# Dressing a nanobody for an acidic pocket: edits against a response regulator

The target is a response regulator from Parasphingorhabdus sp.; proteins of this family relay signals in bacteria. The sequence used may be one domain of it.

Target sequence: MARILIADDDALIGEVVSHILKERGHEVVVADDGAEALEMILLDRPDIIILDNLMPGLKGIEVFTRLQNRTTTATIPVIMLTAQTGRNHMVEAYDAGVTDYMTKPFEPACLADRISDIVDRKCRKLQSSEEPV

The binder is a nanobody, a single antibody domain that reaches its target mainly through three loops, CDR1, CDR2 and CDR3. Residues in both chains are numbered sequentially.

Starting nanobody: QVQLVETGGGLVQAGGSLRLSCAASGNVENIVIYGWFRQAPGKQRELVAAIFSGGTTIYADSVKGRFTISRDNTKGSVYLQMNSLKPEDTAVYYCAASQVTDDGPDVEYWGRGTQVTVSS

Structure prediction before any mutation:
């Protein structure tokens, strides 16, 4: 249904989240760090990005900022999936343009439902903008 | 610091059963997922099963209905019950855990692995 990129340096998280999303019919690729994520996104644009913030080296918010600086990637929906629970982190992410913010620990079904909601919203927007009114 | 030690591997005939155990010790707070992975010679490591802190379990398609992951919070142990074993289940099985922290990257831990060999 959607092509999803997951950027998380935790291999267990990456594999488990990938499994959940593949069961829902999505294609999934996993990047082990922020630099790899950027390279993969620029080479083959995903429909949705799931991004951990606290990665070694290039942090998720830095990846997001670089994507926002390019017209070809600035509109890709981004979900932050992170251990950071402070309200100020969440507000800053949404103010920067992040589509959704989820904390670890998370419920597998909740993540999958959030992805489905994003896909449904994209379908409705395309249908609305094409209607003659 | 978390240490994971696998036990229970060995040689078993096709159709048999084994139960793998993973003992988790050290600072085991905020572990969000425990998982079992396996790696056969010449193949990439693959997910077998995982259990979330809330009790939700997932399984690879190749093991659904045959393997069961479980957790004993009292003992700090994670188990993999493997039934109806097939020769293609032969691999080194690894226990893994993901621990979240408020101010740093998630920390993943891996055991040293235990060999499971299924003979025809």
């Amino acid at each position: 249904m959607a092509r999803i990129l997951i950027a998380d340096d935790d291999a267990l998280i990456g594999e488990v989240v990938s499994h959940i999303l593949k069961e829902r019919g999505h294609e999934v690729v996993v990047a082990d760090d922020g630099a790899e994520a950027l390279e993969m996104i620029l080479l083959d644009r995903p429909d949705i990005i799931i991004l951990d913030n606290l990665m070694p080296g290039l942090k998720g918010i830095e990846v997001f900022t670089r994507l926002q600086n390019r017209t070809t990637t600035a509109t890709i929906p981004v979900i932050m999936l992170t251990a950071q629970t402070g309200r100020n982190h969440m507000v800053e992410a949404y103010d920067a343009g992040v589509t959704d913010y989820m904390t670890k620990p998370f419920e597998p079904a909740c993540l999958a439902d959030r992805i489905s909601d994003i896909v449904d919203r994209k379908c409705r927007k395309l249908q609305s903008s094409e209607e003659p009114v | 610091q978390v240490q994971l030690v696998e036990t229970g591997g060995g040689l078993v005939q096709a159709g048999g059963s084994l139960r793998l155990s993973c003992a988790a010790s050290g600072n085991v707070e905020n572990i969000v997922i425990y998982g079992w992975f396996r790696q056969a010679p010449g193949k990439q490591r693959e997910l077998v099963a995982a259990i979330f802190s809330g009790g939700t379990t997932i399984y690879a398609d190749s093991v659904k209905g045959r393997f069961t992951i479980s957790r004993d919070n009292t003992k700090g142990s994670v188990y993999l019950q493997m039934n109806s074993l097939k020769p293609e289940d032969t691999a080194v099985y690894y226990c893994a855990a993901s621990q979240v922290t408020d101010d740093g990257p998630d920390v993943e831990y891996w055991g040293r692995g235990t060999q499971v060999t299924v003979s025809s």

Nothing here was measured at the bench: the structures, and every effect on binding, are a model's predictions.

In the starting model, the nanobody sits across two kinds of surface. One is greasy: binder Ile33, Phe37, Leu47, Phe52 and Ile58 cover target residues that include Leu12, Val16, His19 and Ile20. The other is charged: CDR3 reaches target Asp8, Asp10 and Asp52, with target Lys104 beside them. Binder Ser98 hydrogen-bonds to Asp10, and binder Asp106 forms a salt bridge with Lys104 while lying close to all three acids. At the edge, binder Lys64 pairs with target Glu23.

Each trial edits the current lead, the best design so far.

## Trial 1: F52Y

Q: Phe52 sits in CDR2. What does adding a hydroxyl group, as tyrosine does, do to predicted binding?

A: F52Y is a poorer predicted binder, so the starting design stays the current lead. Phe52 packs against target Val16, Ile20, Phe106 and Pro108. Tyr52 keeps all of these but Ile20, which binder Ile58 picks up instead. A likely reason is that the polar hydroxyl suits this greasy patch less well.

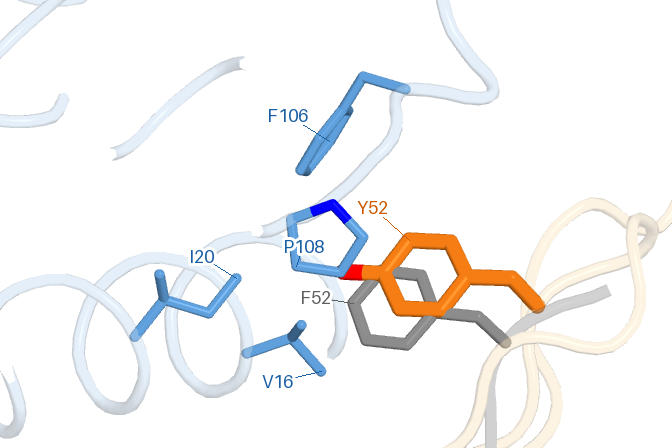
F52Y, with the old side chain in gray, the new one in orange and target Val16, Ile20, Phe106 and Pro108 in blue. Here and below, any dashes link polar atoms that lie close in one sampled model; only those that persist from model to model count as bonds in the text.

## Trial 2: V107W

Q: Val107 is a mid-sized residue in CDR3. How does the much larger tryptophan fare there?

A: V107W comes out far behind in the prediction, and the lead is unchanged. Val107 only grazes target Asp10. With Trp107 the model no longer settles on a trustworthy placement, so there are no new contacts to read. The bulk of tryptophan may simply be too much for this spot.

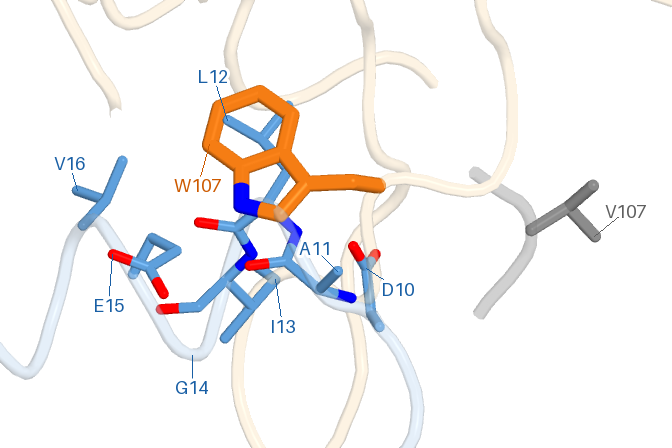
V107W laid onto the earlier design's pose, near target Asp10, Leu12, Ile13 and Val16.

## Trial 3: A96W

Q: Ala96, also in CDR3, has one of the smallest side chains. What if it becomes tryptophan?

A: Predicted affinity is far lower, and the edit is dropped. Ala96 makes only slight contact with target Leu12, and the model cannot place the Trp96 variant with confidence. Size is again the plausible culprit, since a large ring system replaces a single methyl group.

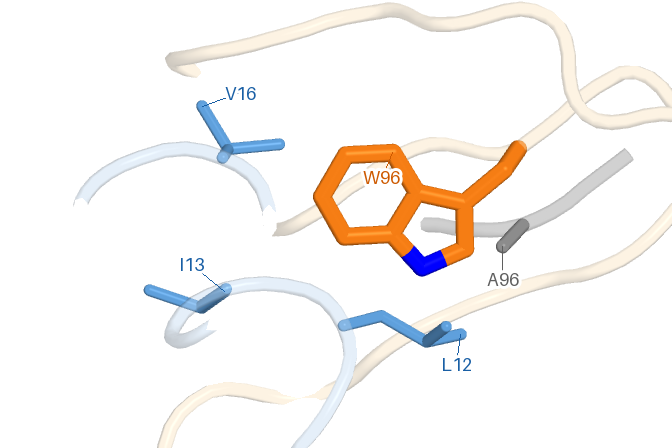
A96W beside target Leu12, Ile13 and Val16.

## Trial 4: S98K and P105L

Q: Two CDR3 edits arrive together: S98K brings a long, positively charged side chain, and P105L swaps one greasy residue for another. Where does the pair land?

A: The pair is predicted to bind about as well as the current lead, which stays in place. Ser98 hydrogen-bonds to target Asp10 and packs on Leu12 and Ile13. Lys98 forms a salt bridge with Asp10 and keeps Ile13, but lies near the like-charged target Lys104. Leu105 loses the packing that Pro105 had on target Leu54, Met55 and Pro56. These gains and losses may roughly cancel, though the pair cannot show each edit's share.

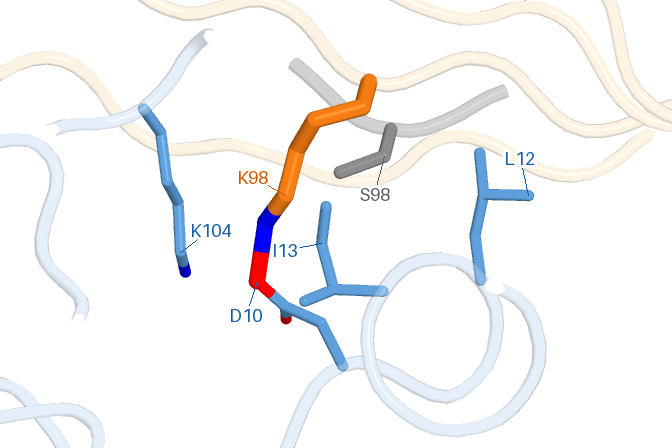
S98K beside target Asp10, Leu12, Ile13 and Lys104.

## Trial 5: G35R and A96G

Q: G35R puts a long, charged side chain in CDR1, while A96G trims CDR3 Ala96 to glycine. What does the combination do?

A: Together they are predicted to weaken binding severely, and neither is kept. Gly35 and Ala96 each touch target Leu12 only lightly, and the edited design has no reliable predicted placement. A large charged residue near greasy Leu12 is an obvious suspect, but this trial does not separate it from the loss of alanine's methyl group.

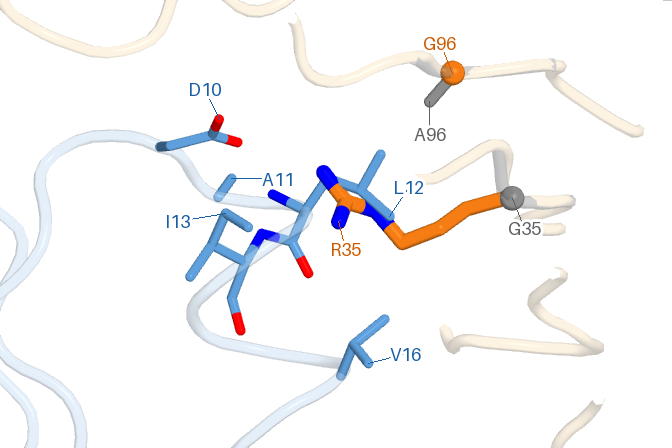
G35R and A96G laid onto the earlier design's pose, near target Asp10, Leu12, Ile13 and Val16.

## Trial 6: T101M

Q: Thr101 in CDR3 is small and polar. Does the longer, greasier methionine change the prediction?

A: T101M leaves predicted affinity about where it was, so the lead does not change. Thr101 and Met101 alike make only passing contact with target Ala83. With so little at stake here, a near-neutral result is unsurprising.

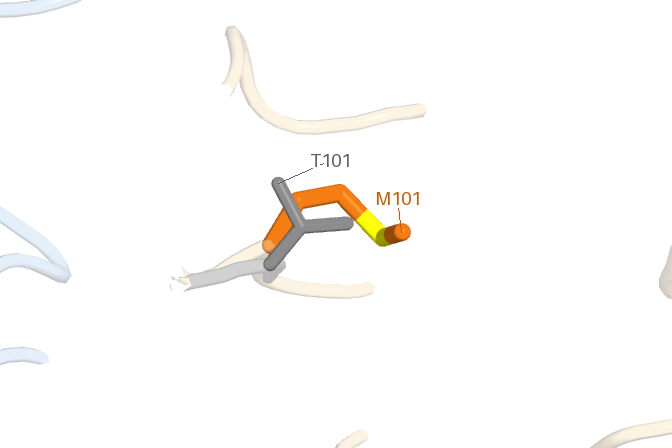
T101M, with no target residue close enough to be drawn.

## Trial 7: D106R

Q: Asp106 in CDR3 is negatively charged. What follows from reversing that charge with arginine?

A: D106R is a far poorer predicted binder, and the lead holds. Asp106 lies close to target Asp8, Asp10 and Asp52, yet also has a salt bridge with Lys104. Arginine might seem a natural partner for the acids, but the model finds no dependable placement for it. One possible cost is that its positive charge cannot pair with Lys104 and would repel it.

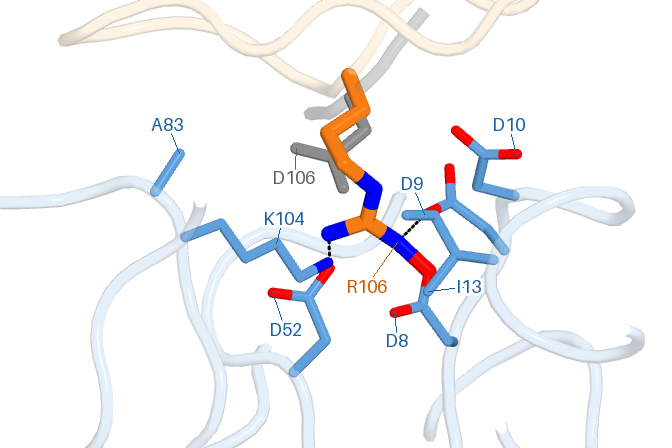
D106R among target Asp8, Asp10, Asp52 and Lys104.

## Trial 8: S98G

Q: S98G removes the side chain of Ser98 in CDR3 altogether. How much does that matter?

A: This edit comes out behind in the prediction and is not carried forward. Ser98 offers a hydrogen bond to target Asp10 and packing on Leu12 and Ile13. The glycine version has no confident placement, so its own contacts stay unknown. Glycine has no side chain with which to replace what serine provides, which probably explains the drop.

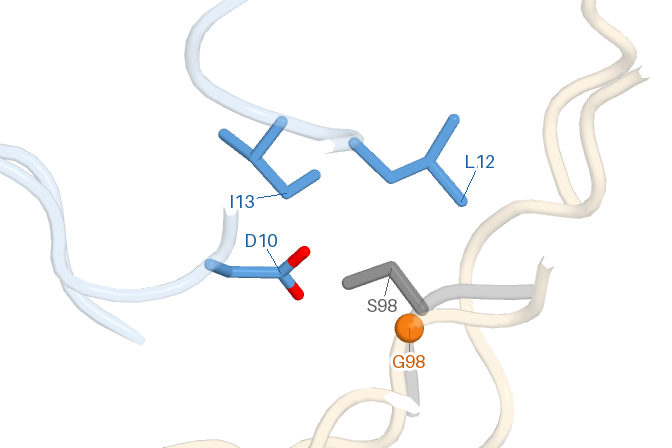
S98G beside target Asp10, Leu12 and Ile13.

## Trial 9: P105L

Q: P105L now stands alone, replacing CDR3's Pro105 with a more flexible greasy residue. Does it shift the prediction?

A: Hardly: predicted affinity is about the same, and the starting design remains the lead. Pro105 packs on target Leu54, Met55 and Pro56, while Leu105 keeps only Leu54. The contacts alone do not explain why losing two neighbors costs so little.

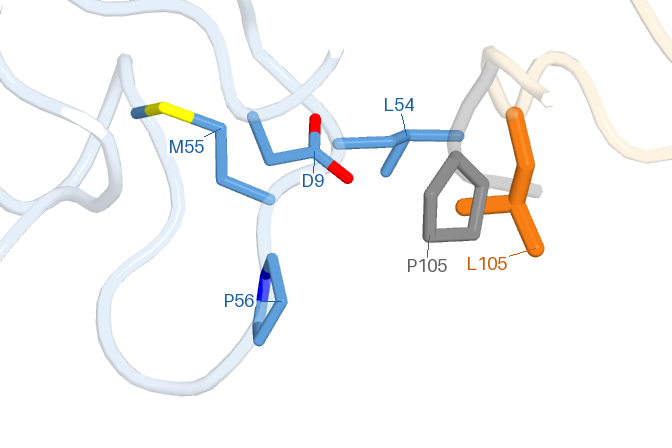
P105L beside target Leu54, Met55 and Pro56.

## Trial 10: V100T and E108Y

Q: Two more CDR3 positions change at once. V100T makes a greasy residue more polar, and E108Y exchanges a negative charge for an aromatic ring. What is the joint effect?

A: The joint effect is lower predicted affinity, and the lead stands. Val100 packs on target Ala83 and Lys104; Thr100 keeps only Lys104. Glu108 packs on Asp10 and Ala11 and hydrogen-bonds to Ala11's backbone, whereas Tyr108 packs on Asp10 alone. Threonine's extra polarity may suit the Ala83 contact poorly, but the two edits' effects cannot be told apart.

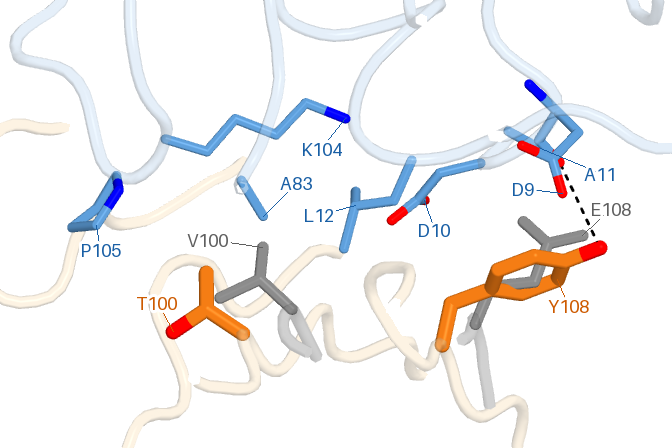
V100T and E108Y near target Asp10, Ala11, Ala83 and Lys104.

## Trial 11: S98T and D106Q

Q: S98T adds a methyl group while keeping the hydroxyl, and D106Q replaces a charged side chain with a neutral, polar one. How does this CDR3 pair do?

A: The pair is predicted to strengthen binding, and both edits join the current lead. Thr98 keeps the hydrogen bond to target Asp10 and the packing on Ile13. Gln106 gives up Asp106's salt bridge with Lys104 but hydrogen-bonds to Asp8, Asp52 and Lys104. Removing a negative charge from an acidic neighborhood probably helps, though how much each edit contributes is unknown.

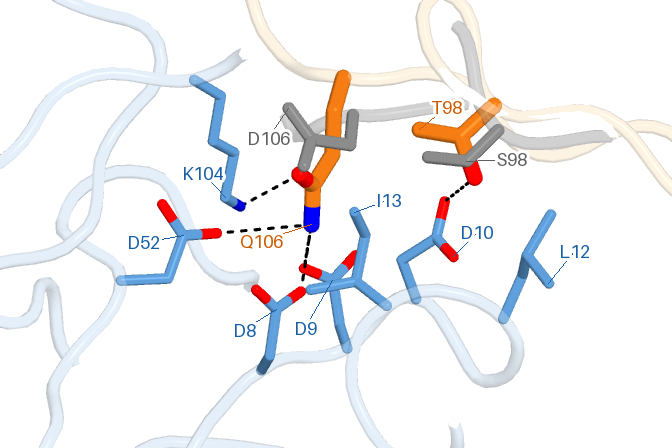
S98T and D106Q near target Asp8, Asp10, Ile13, Asp52 and Lys104.

## Trial 12: G35S and V100I

Q: On the new lead, G35S gives CDR1 a small polar side chain, and V100I lengthens a greasy one in CDR3. Where does this leave the design?

A: It leaves a far poorer predicted binder, so neither edit is adopted. In the lead, Gly35 brushes target Leu12 and Val100 packs on Ala83. Once both are changed, the model offers no placement worth trusting. The contacts cannot say which edit is responsible.

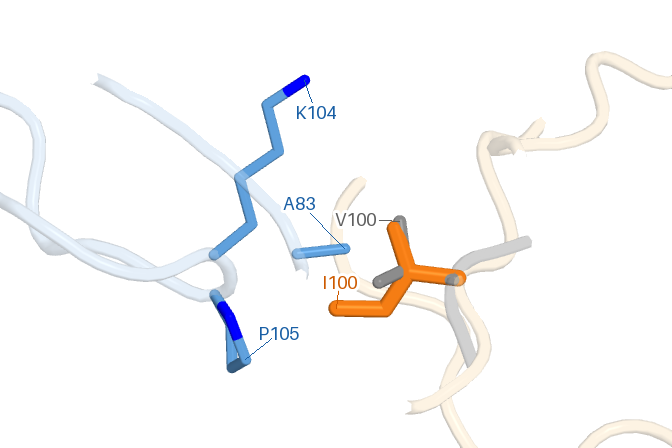
V100I, from the pair with G35S, beside target Ala83, Lys104 and Pro105.

## Trial 13: P105K and Q106E

Q: P105K introduces a positive charge in CDR3, and Q106E a negative one right next to it. What is the net result?

A: Predicted affinity barely moves, and the lead keeps Pro105 and Gln106. Lys105, like Pro105 in this lead, only skims target Leu54. Glu106 regains a salt bridge with Lys104 but again sits close to target Asp8, Asp10 and Asp52. That attraction and repulsion may offset each other, and the new lysine may play a part too.

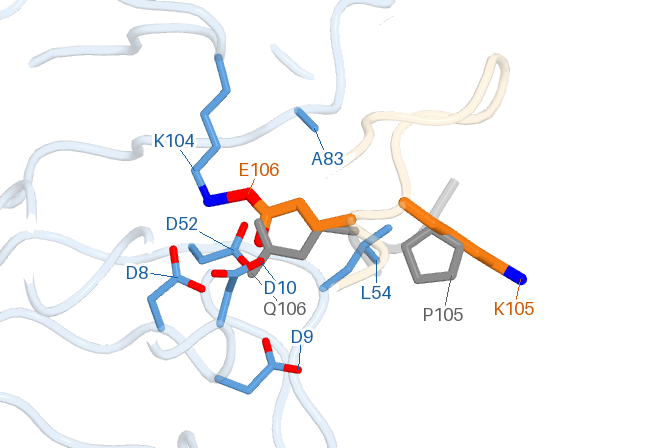
P105K and Q106E near target Asp8, Asp10, Asp52, Leu54 and Lys104.

## Trial 14: V100I

Q: V100I is now tried without a partner, adding one carbon to a greasy CDR3 side chain. What does the prediction say?

A: V100I comes out ahead in the prediction and enters the current lead. Val100 packs on target Ala83, and the slightly larger Ile100 packs on both Ala83 and Lys104. The extra greasy surface is a reasonable explanation. The result also suggests that G35S was the damaging half of the earlier pair.

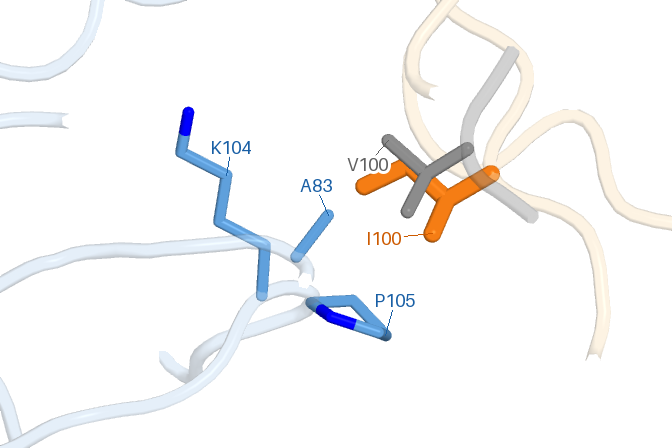
V100I beside target Ala83, Lys104 and Pro105.

## Trial 15: E108L

Q: E108L trades a charged CDR3 side chain for a greasy one. Is that a good exchange?

A: It is a better predicted binder, and Leu108 is carried forward. Glu108 packs on target Asp10 and Ala11 and hydrogen-bonds to the backbone of Ala11 and Leu12, but its charge lies close to that of Asp10. Leu108 loses the hydrogen bonds, keeps the packing and adds Leu12. Shedding a like charge while gaining greasy contact plausibly outweighs the loss.

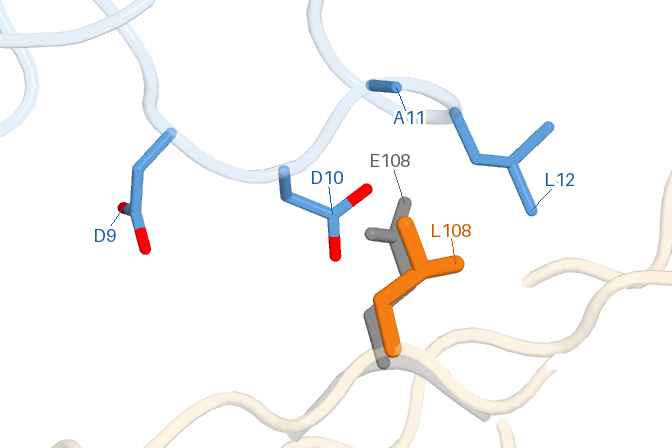
E108L beside target Asp10, Ala11 and Leu12.

## Trial 16: V32I

Q: Val32 lies in CDR1. Does one more carbon, as isoleucine, alter the prediction?

A: V32I is predicted to bind about as well as the current lead, which is left as it is. Val32 packs on target Pro105; Ile32 packs there and on Lys104. The added contact does not translate into a predicted gain, and the contacts give no clear reason.

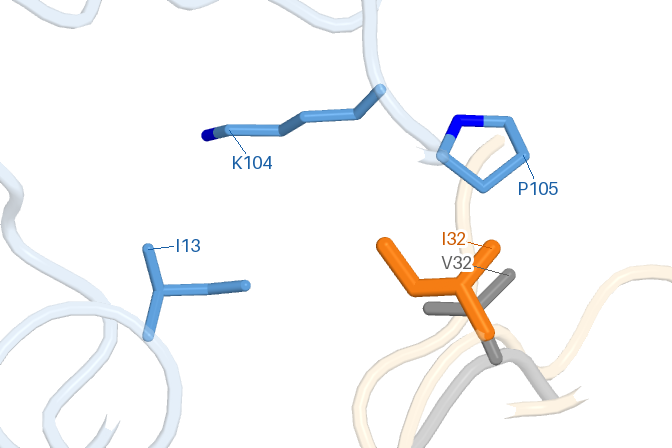
V32I beside target Ile13, Lys104 and Pro105.

## Trial 17: N30S

Q: N30S shortens a polar CDR1 side chain. What happens?

A: Predicted affinity is essentially unchanged, so Asn30 stays. Neither Asn30 nor Ser30 has a steady contact with the target, which fits the flat result.

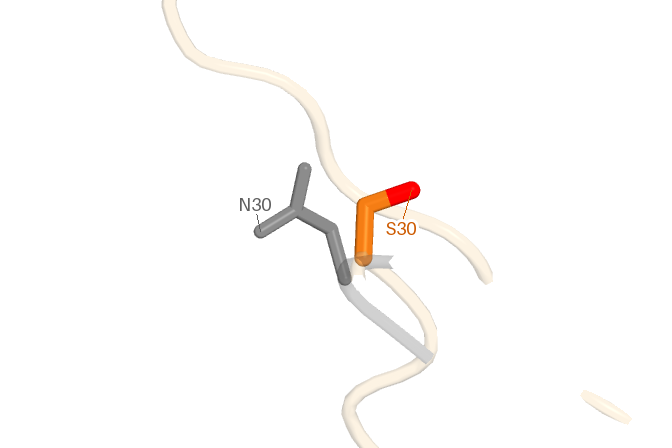
N30S, with no target residue close enough to be drawn.

## The design that leads

The overall best is the lead from E108L. It carries four edits, S98T, V100I, D106Q and E108L, and its predicted affinity is far higher than that of the starting design. The model is confident in its interface.

Final nanobody: QVQLVETGGGLVQAGGSLRLSCAASGNVENIVIYGWFRQAPGKQRELVAAIFSGGTTIYADSVKGRFTISRDNTKGSVYLQMNSLKPEDTAVYYCAATQITDDGPQVLYWGRGTQVTVSS

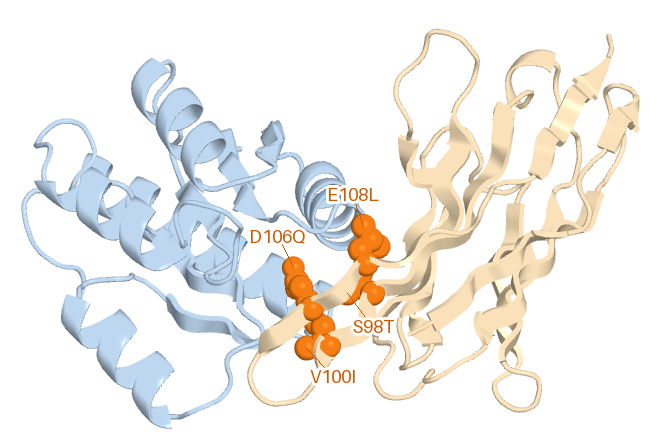
The whole final complex, with the target in pale blue, the binder in pale orange and the side chains that differ from the start as orange spheres.

## What this target wants from a binder

The predictions favor a CDR3 that meets the target's acids without adding negative charge. At position 98 they favor a small side chain with a hydroxyl that can hydrogen-bond to target Asp10; glycine does worse. At 106, neutral glutamine reaches both the acids and Lys104, while arginine fares very badly. Two doubts remain: glutamine was tried only alongside S98T, and glutamate, paired with P105K, did about as well.

Greasy side chains suit two other CDR3 positions. Isoleucine at 100 packs near target Ala83 and Lys104, and leucine at 108 covers Ala11 and Leu12 beside Asp10. In CDR2, Phe52 is favored over tyrosine against Val16, Phe106 and Pro108. Ile33, Phe37, Leu47 and Ile58 also line the greasy side, but they were never edited, so their importance is only inferred from their contacts.

Some places are best left alone. Tryptophan at 96 or 107 is predicted to be very costly, and both designs that changed Gly35 fared just as badly, with G35S the likelier fault in its pair. Binder positions 30, 32, 101 and 105 look tolerant of the edits tried, so they offer little predicted gain but some freedom.